The nanobody covers a surface of the SH3 domain-binding glutamic acid-rich-like protein from Chrysomelidae that takes in β-strands, nearby loops and parts of the flanking helices. It is a mixed surface, with lysines and acidic side chains lying among hydrophobic ones. Every structure and outcome here is computed, and none rests on a binding measurement.

Target sequence: MVIEVYISLICGNTEIKSRQQRILSILDSKSIKYKIVDISGENNEESKRFMHENATEKGGTMSDPDPKFPLPPQFFNDGSYCGDYNSFDEANELGELKKFLRIEDKAFVEMETGMANKEIEVE

Starting nanobody: EVQLLESGGGEVQPGGSLRLSCAASGFTIGPFDLSWYRQAPGKQREWVSTITSSGDTYYAESVKGRFTISRDNAKNTLYLQMSSLRAEDTAVYYCARNDLVYYGGRPIPETVWGQGTLVTVKP

Backbone model:
Amino acid sequence: MVIEVYISLICGNTEIKSRQQRILSILDSKSIKYKIVDISGENNEESKRFMHENATEKGGTMSDPDPKFPLPPQFFNDGSYCGDYNSFDEANELGELKKFLRIEDKAFVEMETGMANKEIEVE
Amino acid sequence: EVQLLESGGGEVQPGGSLRLSCAASGFTIGPFDLSWYRQAPGKQREWVSTITSSGDTYYAESVKGRFTISRDNAKNTLYLQMSSLRAEDTAVYYCARNDLVYYGGRPIPETVWGQGTLVTVKP
């Protein structure tokens, strides 16, 4: 129903900052509905804890390939874990992003197919 | 499936107290802002109180000092403690999850509603 994207709006790590900008740009361009959950700052401690406790993939970076805690961005669908940046990026490259996010394919296919009954291959 | 289920409504005399509960299922409440609304017969639904994911609380002027919103993330439950009840508090009370979502880069407010629980304050 709603994709929750956990990010750190205040972030000193350039690689993580770039990852976050990229995934949001991709979600916007594909018209995928999402909510941003910011984990930065003292008032967001519960959101940060939720991400740390429920994300099972760490999202390692080149500078920190085996981090102690899951790194943003992390993806959830109505509170159910989907995966980290690496899984998102792989799914996007394979054209399987909607499957990775567990978006109901029938709803998207019906919307696209309703317009694309004129177009055989898409959809 | 994301659901909110209210309970604890009933009949009370003026000056009485009730505690409403809202059990969440299909998601973990921790990272979400949660609210109570109410709708009296023949009136528009009105905002009562909000508790943020960080625990900050806000109240409508009409209930300030009489109602207390709280959350128990371990039990996945939102509460409203109502005291000093008045006849004008008679309404169906709704639990809500308030979201700000993005679609094509535009922010859009979305709300998930519960079924409601009736509170009747006898005249």

Residues are numbered sequentially along each chain, without an antibody numbering scheme. At the start, the binder's CDR1 lies against target Glu4, Lys35 and Phe50, while CDR3 follows the target from Asp28 to Ile36 and also reaches its Val2 and Asp78. Each variant is built on the baseline, the best design so far, and compared with it.

## Variant 1: Gly30 to Val

Mutating Gly30 to Val in CDR1 is predicted to boost binding greatly. Glycine only grazes target Glu46, whereas valine rests against Glu46, Ser47 and Phe50 on a target helix. Binder Pro31 also gains contact with target Lys35 and Val37, while the binder's framework Val2 leaves target Asp78. The branched nonpolar side chain probably fills space that glycine leaves empty, and may steady the loop. This variant becomes the baseline.

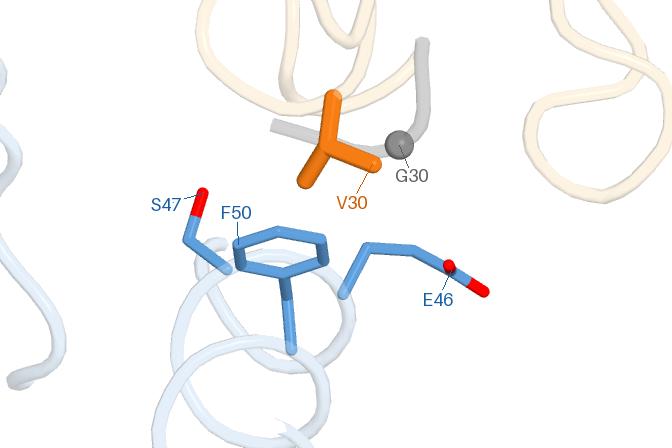
Gly30 to Val, with the old residue in gray, the new side chain in orange and target Glu46, Ser47 and Phe50 in blue. Here and below, any dashes link polar atoms that lie close in one sampled model; the text counts only contacts that most of the models share.

## Variant 2: Gly26 to Lys and Ser54 to Gly

With Gly26 to Lys in CDR1 and Ser54 to Gly in CDR2, predicted affinity rises. Position 26 only skims target Asp78 before and after, and position 54 gives up most of its contact with target Asn43. The contacts do not explain the gain. Lysine might offer longer-range attraction to the aspartate, but neither mutation is tested alone. Both are carried forward.

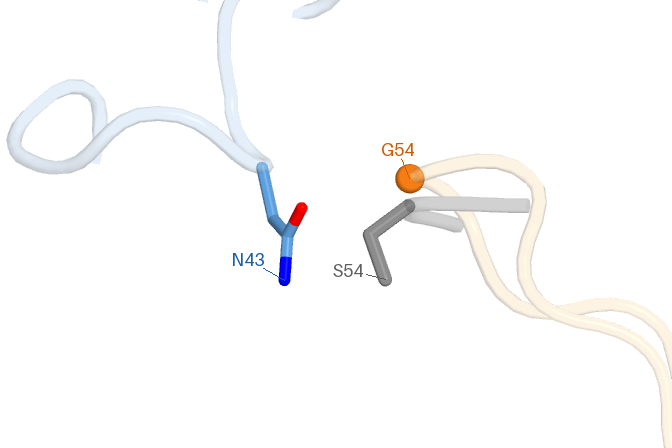
Ser54 to Gly beside target Asn43.

## Variant 3: Asp56 to Thr

Changing Asp56 to Thr in CDR2 leaves predicted affinity about level. The aspartate makes only glancing contact with target Asn43, and threonine has no consistent partner, so the charge at this peripheral position seems to matter little. The baseline keeps Asp56.

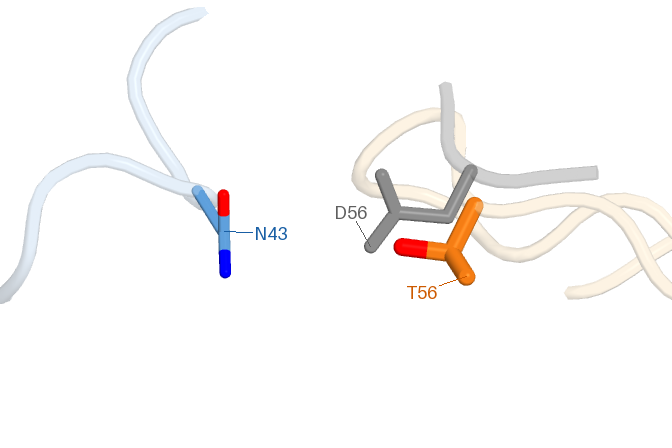
Asp56 to Thr near target Asn43.

## Variant 4: Pro31 to Gly

Pro31 to Gly, in CDR1, is predicted to impair binding severely. The proline ring sits against target Val37, while glycine holds no lasting contact with the target. Losing this nonpolar contact and loosening the backbone are both plausible costs. Pro31 stays.

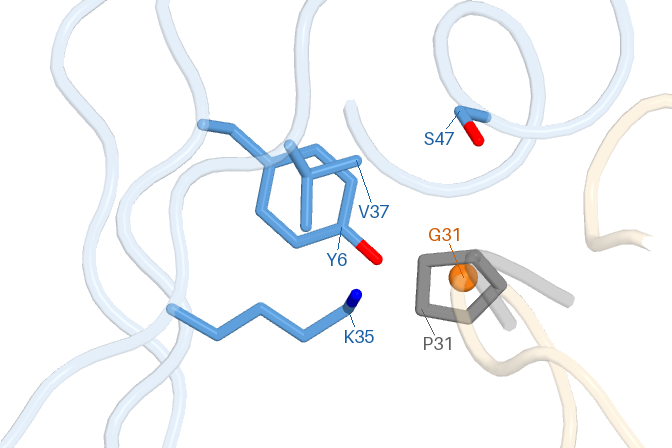
Pro31 to Gly with target Tyr6, Lys35, Val37 and Ser47.

## Variant 5: Phe32 to Arg

The CDR1 mutation Phe32 to Arg scores far below the baseline. Arginine trades the ring's packing against target Lys35 for a salt bridge to target Glu4. Binder Phe27 and Thr28 also lose their respective contacts with target Asp78 and Phe50. The ion pair apparently cannot make up for the lost packing, and it may bring positive charge too near the lysine. The variant is set aside.

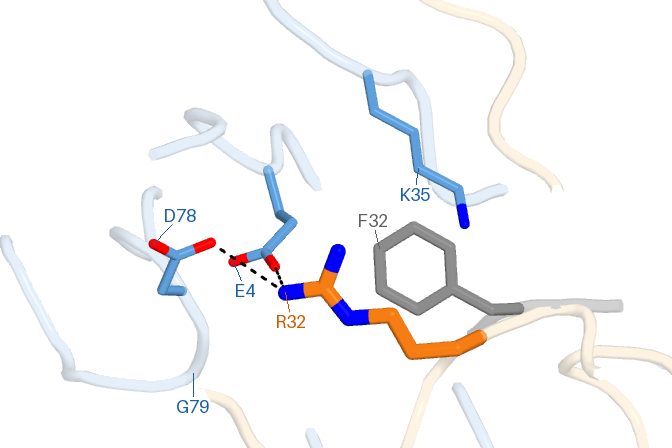
Phe32 to Arg with target Glu4, Lys35, Asp78 and Gly79.

## Variant 6: Pro31 to Tyr

Predicted affinity falls steeply with Pro31 to Tyr in CDR1. The variant cannot be placed reliably on the target, so its contacts are unknown. Together with the glycine result, this suggests that proline's compact, rigid ring suits the space beside target Val37. The baseline is unchanged.

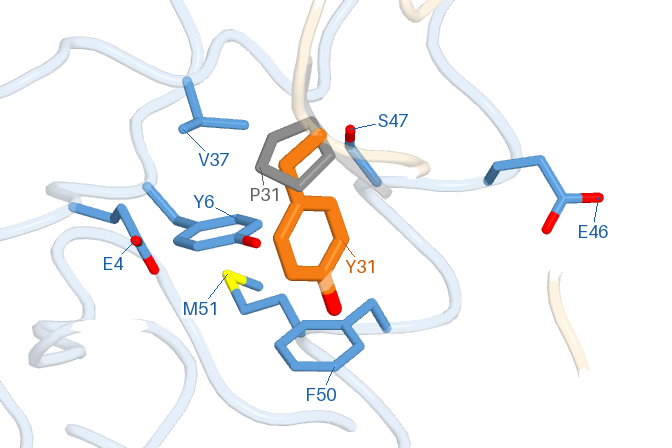
Pro31 to Tyr, laid onto the earlier design's pose, among target residues including Tyr6, Val37, Ser47 and Phe50.

## Variant 7: Phe27 to Leu

Mutating Phe27 to Leu in CDR1 is predicted to diminish binding sharply. Either side chain lies against target Asp78, but the neighbouring contacts change. Binder Thr28 moves from target Phe50 to Asp78 and Gly79, binder Val30 loses target Glu46, and binder Phe32 picks up target Glu4. The ring of Phe27 may hold CDR1 in a shape that fits the target helix, and it is retained.

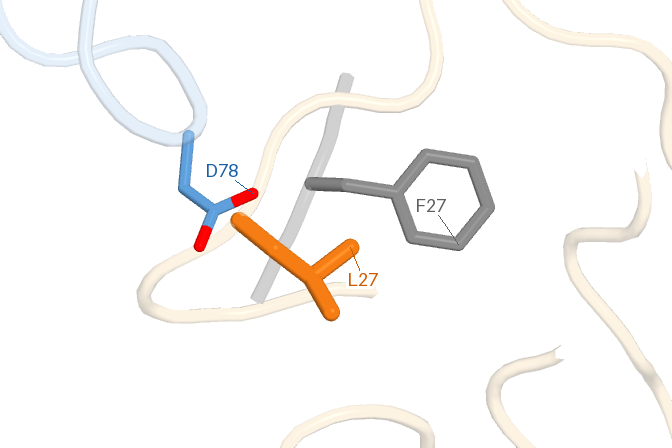
Phe27 to Leu beside target Asp78.

## Variant 8: Tyr102 to Glu

Tyr102 to Glu, in CDR3, scores far below the baseline. The tyrosine forms a backbone-to-backbone hydrogen bond with target Tyr34 and nestles against that residue and target Ile36. No dependable pose emerges for the glutamate variant. A charged side chain is presumably a poor cover for this hydrophobic stretch of strand. Tyr102 stays.

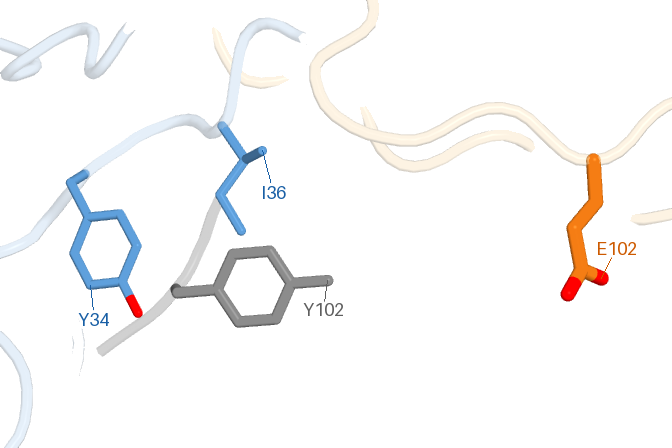
Tyr102 to Glu, laid onto the earlier design's pose, with target Tyr34 and Ile36.

## Variant 9: Tyr103 to His

With Tyr103 to His in CDR3, predicted affinity falls a long way. Tyrosine lies across Ser31 and Lys33 in a target loop. Histidine still meets the serine and hydrogen bonds to its backbone, but no longer covers the lysine. The larger ring's packing seems to be worth more than the new bond, and the mutation is dropped.

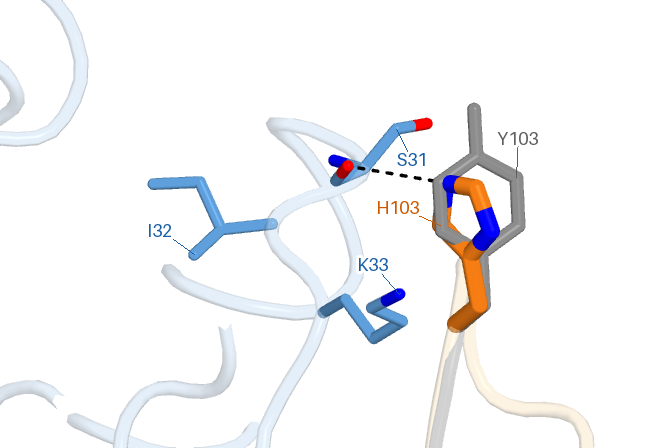
Tyr103 to His with target Ser31, Ile32 and Lys33.

## Variant 10: Val30 to Tyr and Tyr102 to Phe

Combining Val30 to Tyr in CDR1 with Tyr102 to Phe in CDR3 is predicted to impair binding heavily. Tyr30 keeps valine's contacts with target Glu46 and Phe50, adds target Ser47, and hydrogen bonds to the backbone of Glu46 and Ser47. However, binder Thr28 comes away from target Phe50. Phe102 preserves the tyrosine's contacts with the target strand. Crowding at position 30 is one possible cause, but a cost from removing the hydroxyl at 102 cannot be excluded. Neither mutation is kept.

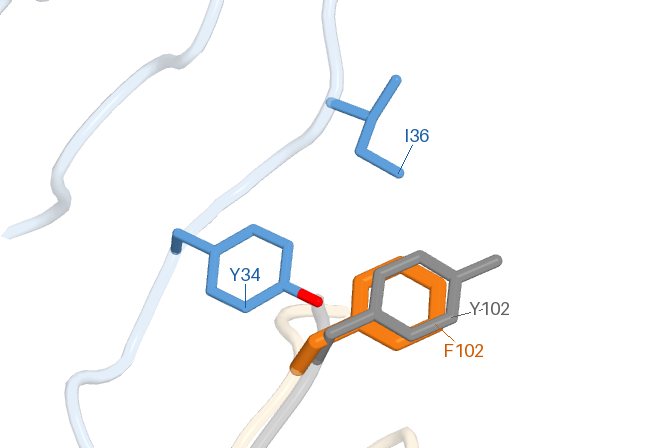
Tyr102 to Phe beside target Tyr34 and Ile36.

## Variant 11: Gly104 to Arg

Gly104 to Arg, in CDR3, scores about even with the baseline. Glycine brushes target Asp28 and Ser31, while arginine leans on that serine and hydrogen bonds to it. There appears to be room here, though restraining a long, flexible side chain may offset the added contact. Gly104 remains.

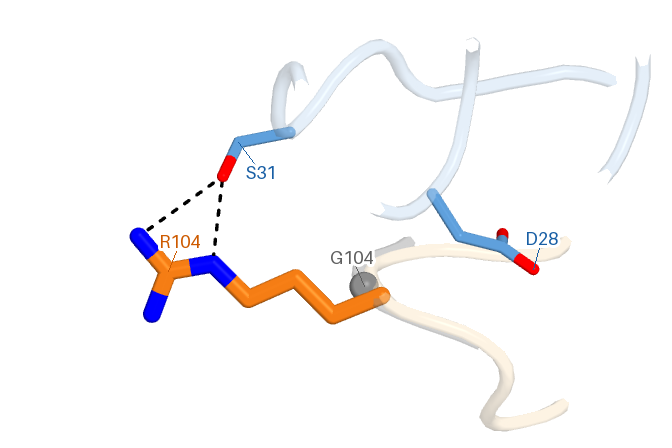
Gly104 to Arg near target Asp28 and Ser31.

## Variant 12: Phe32 to Asn

Changing Phe32 to Asn in CDR1 is predicted to diminish binding greatly. A hydrogen bond to target Lys35 replaces the ring's packing on it, and binder Arg97 now sits close to that lysine, putting like charges together. As with arginine at this position, a polar link seems a poor substitute for an aromatic face along the lysine's hydrocarbon stem. The baseline stands.

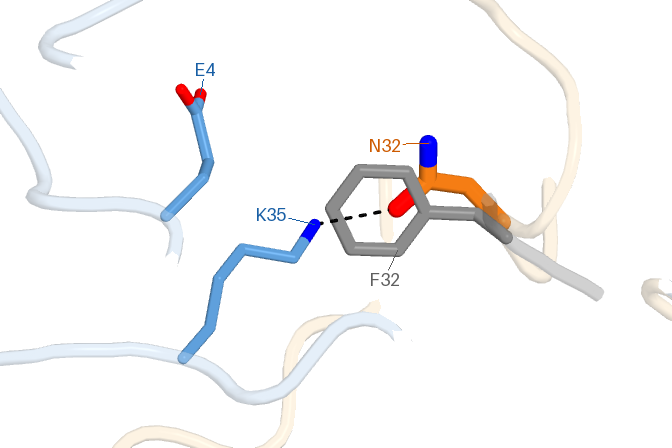
Phe32 to Asn with target Glu4 and Lys35.

## Variant 13: Asp99 to Glu and Tyr102 to Trp

The CDR3 pair Asp99 to Glu and Tyr102 to Trp scores below the baseline. Aspartate lies against target Lys35 and forms a salt bridge with it, whereas the longer glutamate hardly meets it. Tryptophan maintains the backbone bond to target Tyr34 and the packing on Tyr34 and Ile36. The lost bridge is the likelier cause, although the mutations are not separated. Both are discarded.

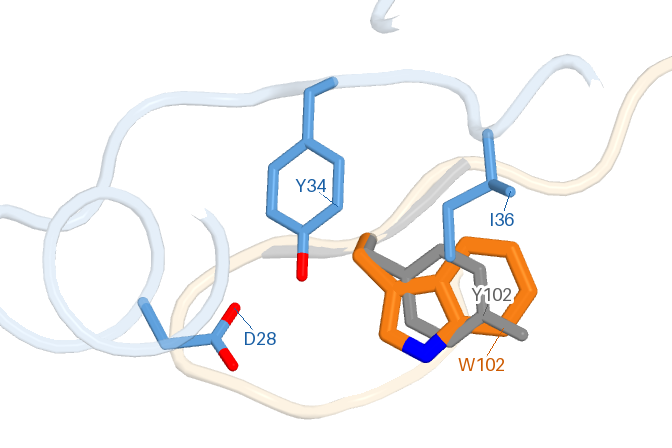
Tyr102 to Trp with target Asp28, Tyr34 and Ile36.

## Variant 14: Thr28 to Asn and Tyr103 to Trp

Predicted affinity falls when Thr28 to Asn in CDR1 accompanies Tyr103 to Trp in CDR3. Asparagine still touches target Phe50. Tryptophan still covers target Ser31 and Lys33, and adds a hydrogen bond to the serine's backbone. These contacts offer no clear reason for the decline, nor do they assign it to either mutation. Thr28 and Tyr103 stay.

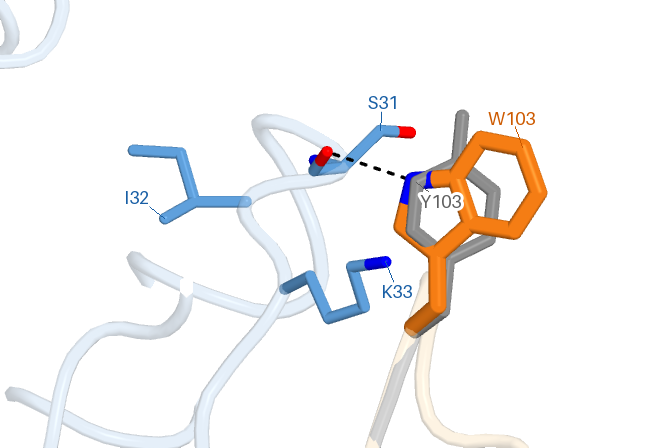
Tyr103 to Trp with target Ser31, Ile32 and Lys33.

## Variant 15: Glu110 to Tyr

Glu110 to Tyr, in CDR3, is predicted to impair binding severely. Glutamate contacts target Lys33 and pairs with its charge, while tyrosine rests on target Val2 instead. The new nonpolar contact apparently does not repay the loss of the salt bridge. Glu110 is retained.

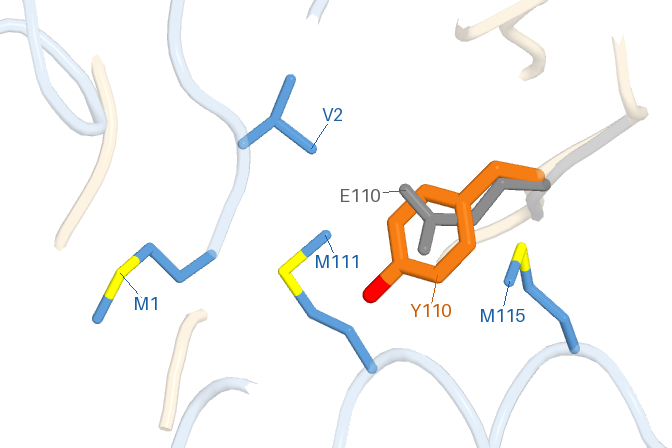
Glu110 to Tyr, with the old binder laid onto the new pose, alongside target Met1, Val2, Met111 and Met115.

## Variant 16: Phe32 to Tyr

Mutating Phe32 to Tyr in CDR1 is predicted to improve binding. The ring remains against target Lys35, and the residue now also packs against target Glu4 and hydrogen bonds to it. Unlike arginine and asparagine, tyrosine adds a polar interaction while preserving aromatic packing, which probably explains the difference. This variant becomes the baseline.

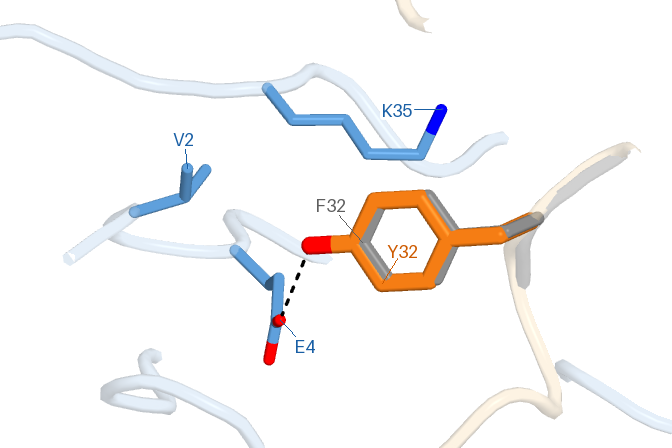
Phe32 to Tyr with target Val2, Glu4 and Lys35.

## Variant 17: Tyr32 to Phe and Val101 to Ile

Together, Tyr32 to Phe in CDR1 and Val101 to Ile in CDR3 score below the baseline. Phenylalanine keeps contact with target Lys35 but gives up target Glu4. Isoleucine holds valine's contact with target Lys33 and extends to target Val2. Given the previous variant, the reversal at 32 could account for the decline, leaving isoleucine's own effect uncertain. Neither mutation is carried forward.

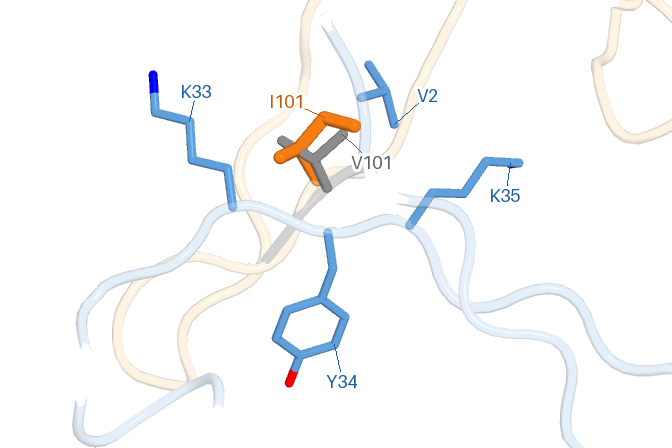
Val101 to Ile with target Val2, Lys33, Tyr34 and Lys35.

## Variant 18: Val101 to Trp

Predicted affinity falls with Val101 to Trp in CDR3. Valine sits against target Lys33, and tryptophan spans both that residue and target Lys35. The wider contact does not explain the loss, though the bulky ring might disturb lysines that other binder residues already engage. Val101 stays.

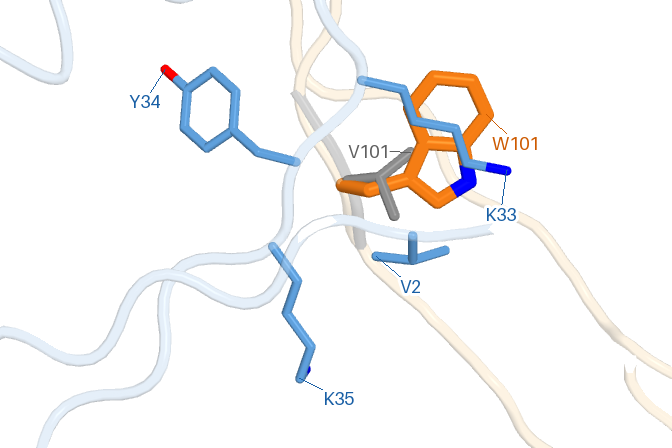
Val101 to Trp with target Val2, Lys33, Tyr34 and Lys35.

## The resulting design

Variant 16 is the best overall, carrying Gly26 to Lys, Gly30 to Val, Phe32 to Tyr and Ser54 to Gly. It scores far above the start, and its interface is predicted with confidence.

Final nanobody: EVQLLESGGGEVQPGGSLRLSCAASKFTIVPYDLSWYRQAPGKQREWVSTITSGGDTYYAESVKGRFTISRDNAKNTLYLQMSSLRAEDTAVYYCARNDLVYYGGRPIPETVWGQGTLVTVKP

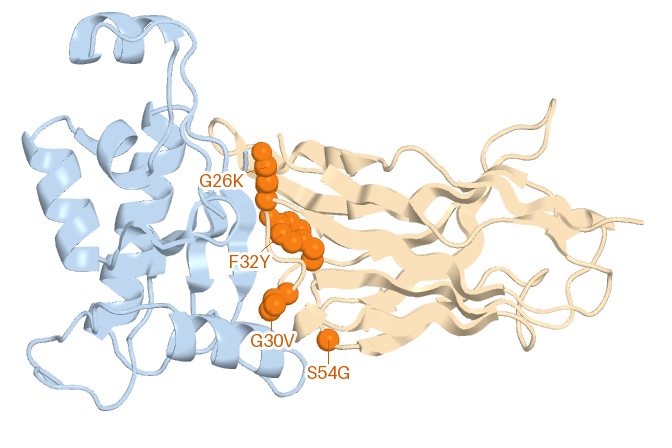
The whole final complex, with the target in pale blue, the binder in pale orange and the side chains that differ from the start as orange spheres.

## What this target wants from a binder

In CDR1, the predictions favor Phe27 against target Asp78, Thr28 and a compact Val30 against the target helix at Phe50, and Pro31 on target Val37. Position 32 does best with tyrosine, which covers target Lys35 while hydrogen bonding to target Glu4.

In CDR3, they favor acidic partners for the target's lysines, with binder Asp99 at Lys35 and binder Glu110 at Lys33. Binder Val101 and Tyr103 add packing around target Lys33. The aromatic Tyr102 covers target Tyr34 and Ile36 and pairs with that strand's backbone, while the backbone of binder Gly105 bonds to target Asp28. Binder positions 56 and 104 tolerate the substitutions tried.

The predictions argue against trading aromatic packing for a polar bond, giving up the salt bridges to the lysines, replacing Phe27 or Pro31, and putting a bulky ring at binder position 101 or possibly 30. An added hydrogen bond appears most useful when the packing around it survives.